User: The target is the Holliday junction resolvase RusA-like endonuclease from Alphaproteobacteria.

Target sequence: MTSIHITVPGTPQGKGRARFGNGRTYTPAKTVAYEGLIALAAEQAMGACEKLEGPVFLTITATFDIPKSRAKKVAKTMVNGIAWHTAKPDGDNILKAVGDGLNGIVWKDDSQVAFSKCMKMYGEKPGLDILVEVLP

Starting minibinder: MEEIRAVREALEEALSSLRLEAYRRARGGIDEEEERELIKMRERARRVLRHAKEALEYLRMERKAGDEEPLEGAEEVFEEAERELQ

Co-folded model of the target and the binder:
């Protein structure tokens, strides 16, 4: 298999910052739970396939609902028929959540990701479309 | 709500796999290759249940009006699959 396509429903989330409390750091429960949803989608997409080895390309398309309060603004700022999302969560935090969610399922470690990109846009069906391609 | 349906669908597939495993073991005559296949099926189902539990916790935190019944339905399938895994 030379590529894996994973779809994750729901409003895209980024990895939350490590929280500090009572002299220790921990990952927020919401971040852990969202990574579980990513992991479940990855398990479904992988089926019985073995984890990918070697370098991979990772492409993420994060689609967000258009809030009613922003509908006119979003329409005015479209470029070539695409409404780009320029608010939180940041793309690098989405990449982190996906990387951690796919670890041990799609690949052994996200250090195998030689190239990655995250595109954020508005659309009617919120979710992540994740494409993992095996490099020759 | 689409998220909840996706989780439930994955759980139903896992439950079906666990029931198939149980049927094949009850039939008997399992050779070494079939035994390895069944072990892989069970381990995959175990991983699916682990991830589904985390996903359901997230979805319950993010629930909207109308999500309670679908969430209860998905949680019931999870419990049924958990019993099959035991």

Reply: All structures and outcomes here are computed predictions, with no experiment to confirm them.

User: What does E54I do? The binder's Glu54, on helix 2, only grazes the target's Val32, Ala33 and Gly36.

Reply: It brings a predicted gain and becomes the incumbent. Ile54 rests against Val32 and Ala33, and the binder's Arg44 adds a salt bridge to the target's Glu43. The nonpolar patch probably suits a hydrocarbon side chain better than a charged one.

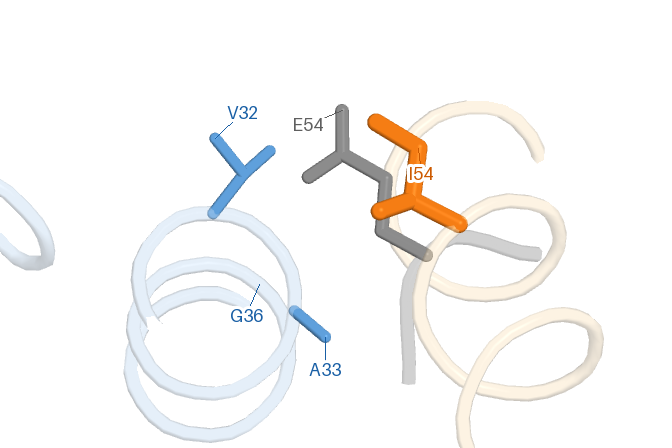
E54I beside the target's Val32, Ala33 and Gly36, with the old side chain gray, the new one orange and target residues blue. Each close-up shows one of several predicted models, with close polar atoms joined by dashes; some don't hold up in repeat predictions, and the text doesn't count them.

User: Next is E2D/R44P. Glu2 pairs with the target's Lys125, while Arg44 pairs with Glu43 and hydrogen-bonds to the backbone of Glu43 and Gly47.

Reply: It ranks far worse, with no reliable placement on the target. Proline cannot make arginine's bonds and may distort helix 2, though the shorter Asp2 could contribute.

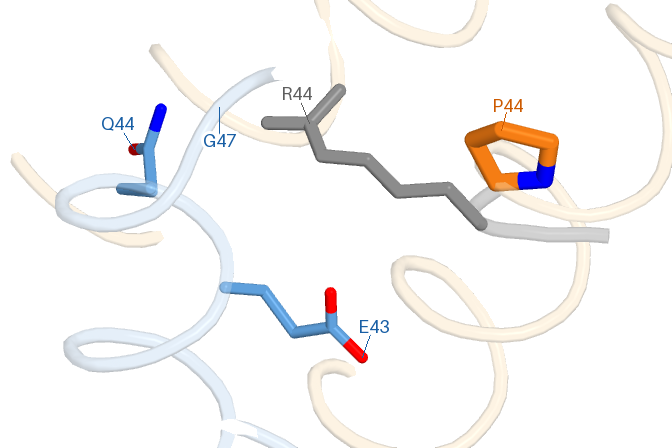
R44P with the target's Glu43, Gln44 and Gly47.

User: And A10L? Ala10, on helix 1, sits against the target's Leu40 and Gln44.

Reply: The predicted loss is large, and the binder finds no dependable position. Leucine is probably too bulky for the space alanine fills.

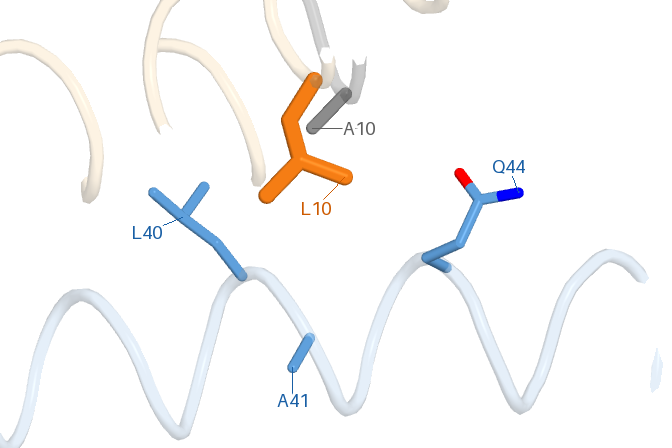
A10L with the target's Leu40, Ala41 and Gln44.

User: What about R44N/A52M? Arg44 holds the target's Glu43 and Gly47, and Ala52 touches its Leu40.

Reply: This variant is much less likely to bind, by the model, and its docking is uncertain. Asparagine lacks arginine's reach and charge, and methionine may crowd Leu40; either could be responsible.

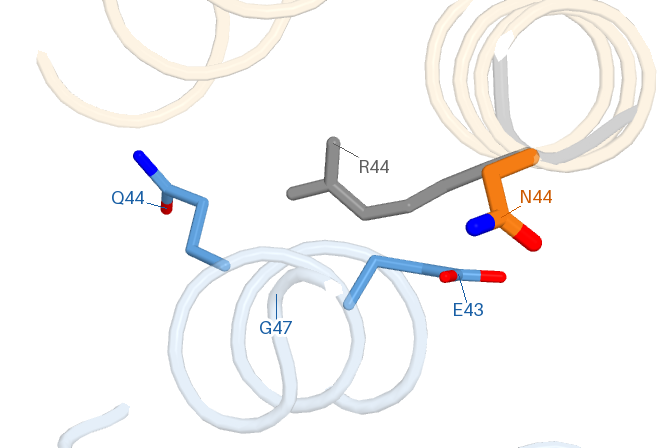
R44N laid onto the earlier design's pose, with the target's Glu43, Gln44 and Gly47.

User: R47A removes a side chain that forms a salt bridge with the target's Glu43. How does it fare?

Reply: It is predicted to weaken binding greatly, and no trustworthy complex emerges. That suggests the charge pair is an important anchor.

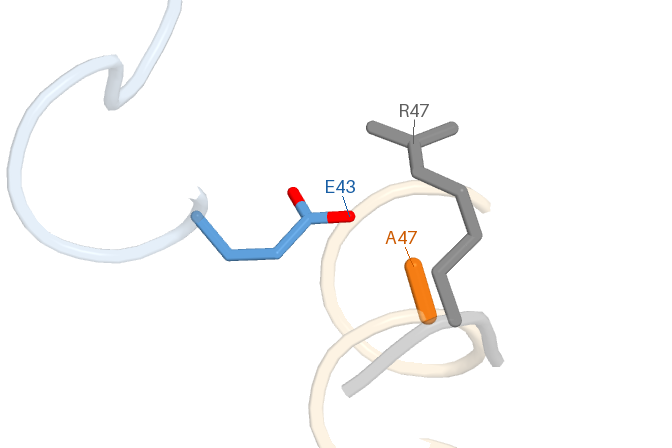
R47A with the target's Glu43.

User: Then V7I/R44F? Val7 contacts the target's Leu40, and Arg44 still bonds to Glu43 and Gly47.

Reply: The pair ranks worse. Ile7 reaches the target's Leu37 as well as Leu40, but Phe44 merely leans on Glu43, and the binder's Ile54 loses the target's Ala33. The missing polar bonds are a plausible cause, though the changes are not separated.

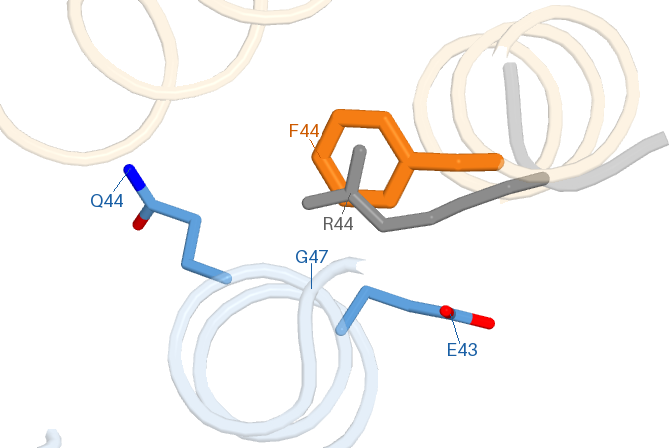
R44F with the target's Glu43, Gln44 and Gly47.

User: How about R44Y alone, at that same site by Glu43 and Gly47?

Reply: It gives a predicted loss. Tyr44 touches Glu43 without the salt bridge or backbone bonds, and the binder's Lys40 stops pairing with the target's Glu50. An aromatic ring apparently cannot replace arginine's charge and hydrogen-bond donors.

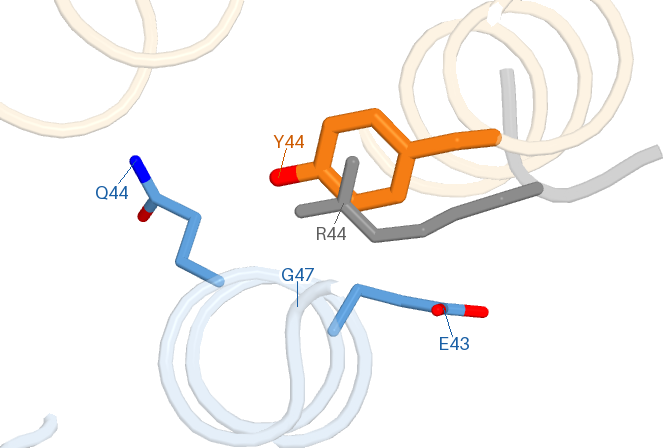
R44Y with the target's Glu43, Gln44 and Gly47.

User: What happens with E9S? The binder's Glu9, on helix 1, only brushes the target's Gln44.

Reply: It ranks far better and is the new incumbent. Ser9 hydrogen-bonds to Gln44 and the binder's Glu13 settles against that residue, although Glu3 loses the target's Pro9. A small, uncharged polar side chain may fit here more easily.

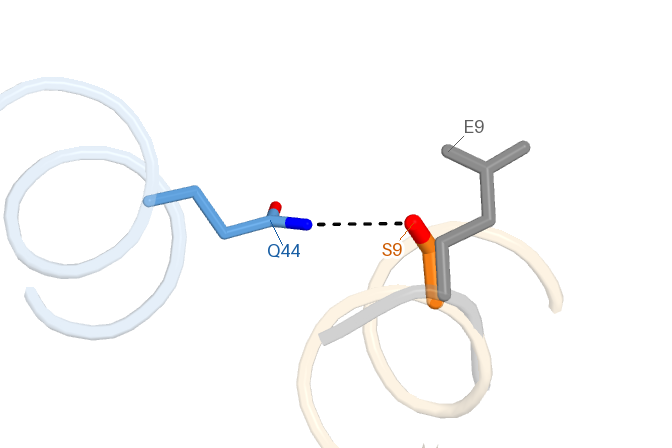
E9S with the target's Gln44.

User: And H51L? His51, on helix 2, lies against the target's Gly36, Ala39 and Leu40.

Reply: The model predicts a large loss. Leu51 keeps Ala39 and Leu40 but misses Gly36, and the binder's Val48 and Ile54 lose the target's Glu43 and Val32, respectively. The flat ring probably fits this shallow surface better than a branched chain.

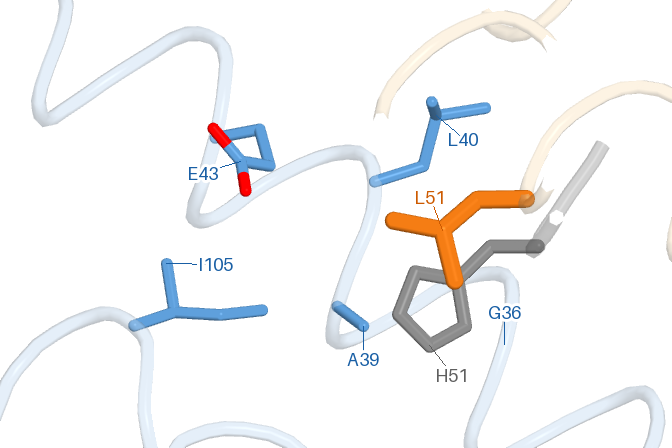
H51L with the target's Gly36, Ala39, Leu40, Glu43 and Ile105.

User: What about P70E? Pro70, on helix 3, has no lasting contact with the target.

Reply: It ranks about the same, so the incumbent stays. Glu70 also stays clear of the target, which likely explains the indifference.

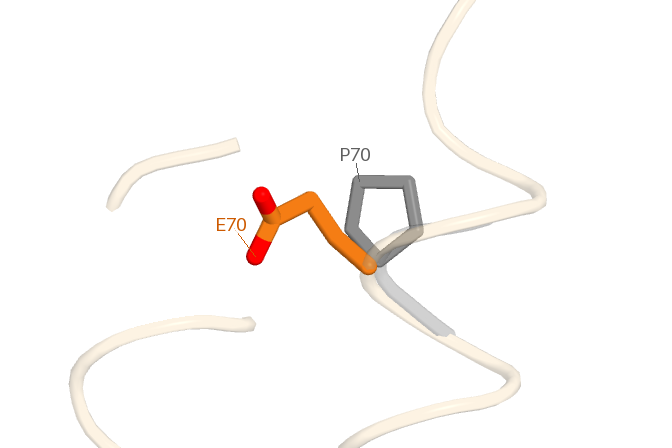
P70E, with no target residue close enough to draw.

User: Next, E13D. Glu13 hydrogen-bonds to the target's Gln44 and rests against it.

Reply: Predicted binding is essentially unchanged, and Glu13 is kept. Asp13 gives up the close packing but preserves the hydrogen bond, which may be what matters.

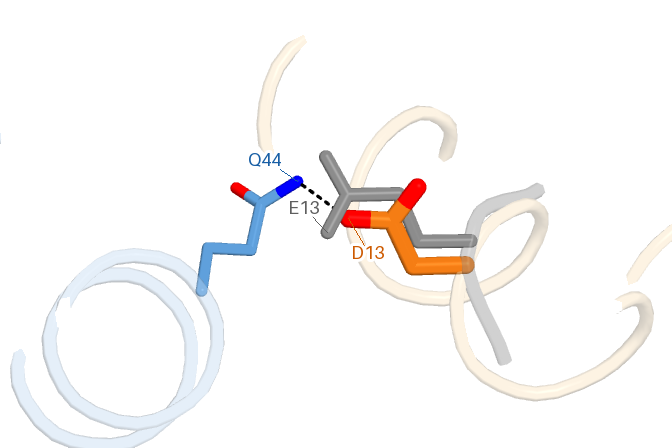
E13D with the target's Gln44.

User: What does A10G do where Ala10 meets the target's Leu40 and Gln44?

Reply: It makes the design much less likely to bind, by the model. Gly10 loses Leu40 and scarcely reaches Gln44. Removing the methyl group probably leaves a gap and may loosen the helix.

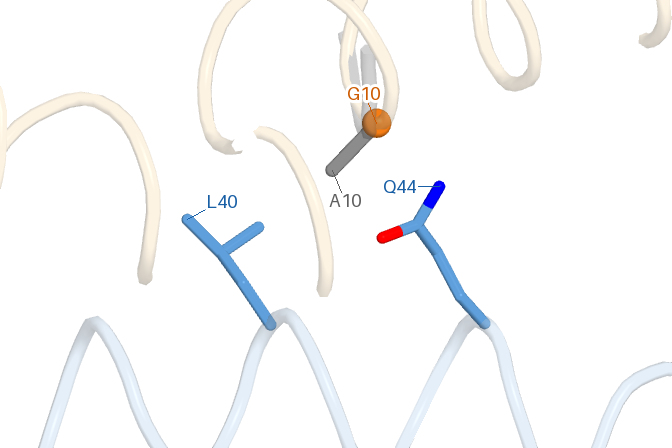
A10G with the target's Leu40 and Gln44.

User: And A10K, facing those same two residues?

Reply: That too ranks far worse, with no credible bound arrangement. With leucine, glycine and lysine all losing, the site appears to have room for a methyl group and to need it.

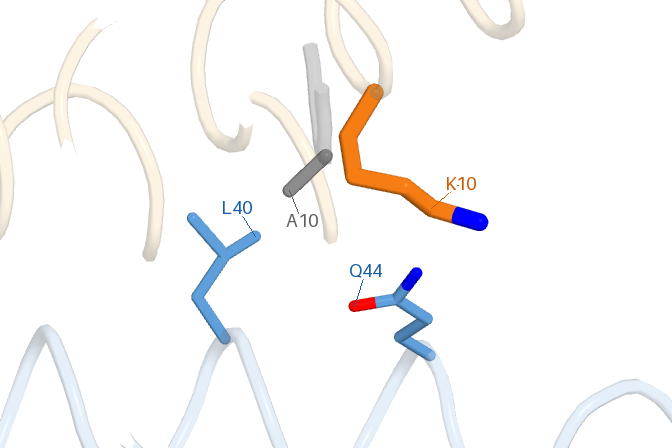
A10K with the target's Leu40 and Gln44.

User: How does V48L/L59V do? Val48 touches the target's Leu40 and Glu43, while Leu59 makes no consistent contact.

Reply: It is predicted to strengthen binding and becomes the incumbent. Leu48 keeps only Glu43, and Val59 stays off the target. The binder's His51 gains the target's Glu43 and Ile105, and Ile54 gains Gly36, while Ser9's hydrogen bond and Lys40's salt bridge disappear. Helix 2 may sit better, but neither change can be credited alone.

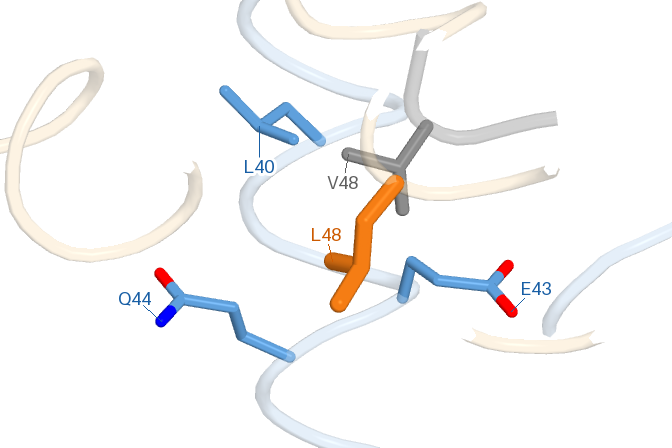
V48L with the target's Leu40, Glu43 and Gln44.

User: What about I54W? Ile54 now rests on the target's Ala33 and Gly36.

Reply: There is no clear predicted change, and Ile54 stays. Trp54 covers Val32 and Ala33, while the binder's Leu48 and Met61 lose the target's Glu43 and Ala33, respectively. The patch seems to tolerate extra bulk without rewarding it.

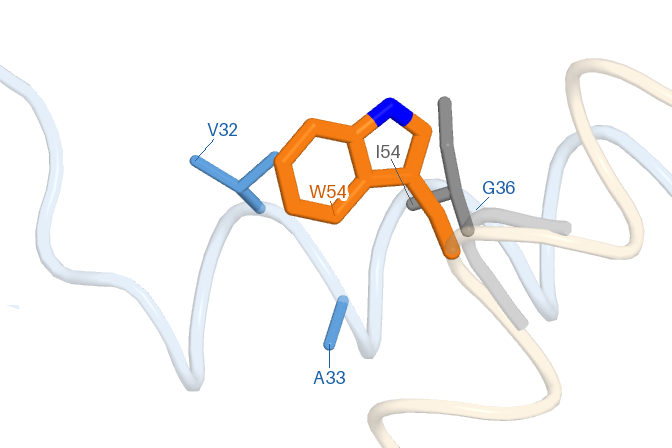
I54W with the target's Val32, Ala33 and Gly36.

User: And I54L/M61V? Ile54 covers the target's Ala33 and Gly36, and Met61 lies along its Ala29, Lys30 and Ala33.

Reply: The result is a predicted loss, so the incumbent stands. Leu54 contacts Val32 and Gly36, but Val61 no longer holds on to the target. Losing methionine's reach is a likely cause, though Leu54 may share in it.

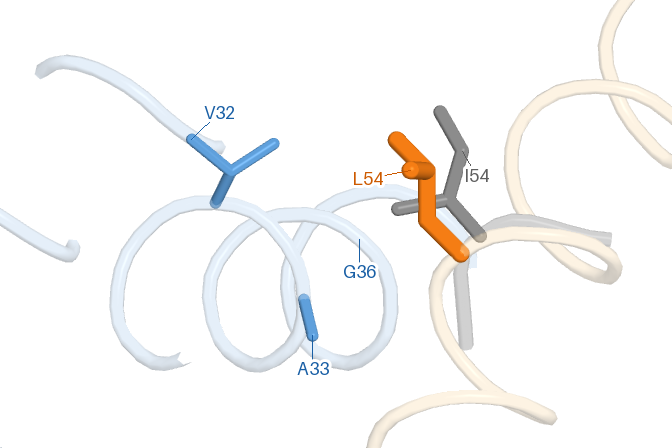
I54L with the target's Val32, Ala33 and Gly36.

User: Which design is best overall, and what does this target want?

Reply: The best carries E9S/V48L/E54I/L59V. It ranks far better than the start, with a confidently predicted interface.

Final sequence: MEEIRAVRSALEEALSSLRLEAYRRARGGIDEEEERELIKMRERARRLLRHAKIALEYVRMERKAGDEEPLEGAEEVFEEAERELQ

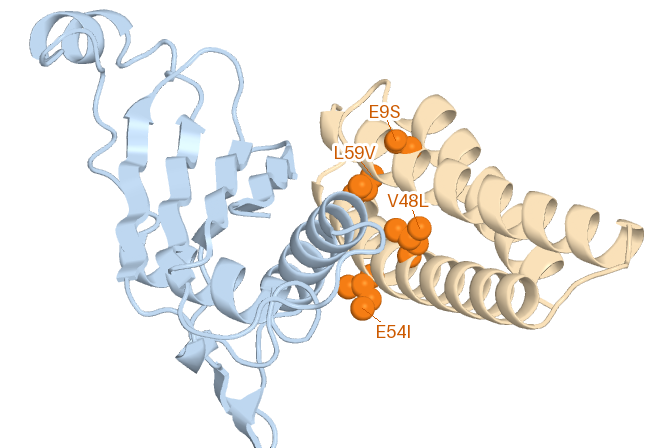
The final complex, with the target pale blue, the binder pale orange and side chains that differ from the start as orange spheres.

The predictions favor binder helices 1 and 2 fitted closely against the target helix running from Ala29 to Gln44. Near the target's Leu40 and Gln44, they favor alanine at binder position 10, serine over glutamate at 9, and a hydrogen-bonding residue at 13, where glutamate or aspartate serves. Ser9's own bond is absent from the final model, so its benefit may lie partly in removing glutamate. Around the target's Glu43 and Gly47, they favor arginines at binder positions 44 and 47.

Along helix 2, they favor His51's flat ring, a hydrophobic residue at 54, Leu48 together with Val59 and, less certainly, the long Met61. The binder's Tyr58 also makes broad contact, and Glu62 pairs with the target's Lys30, but neither is varied in these rounds.

The changes to avoid, by the model, are bulk or glycine at position 10, replacing either arginine, and leucine at 51.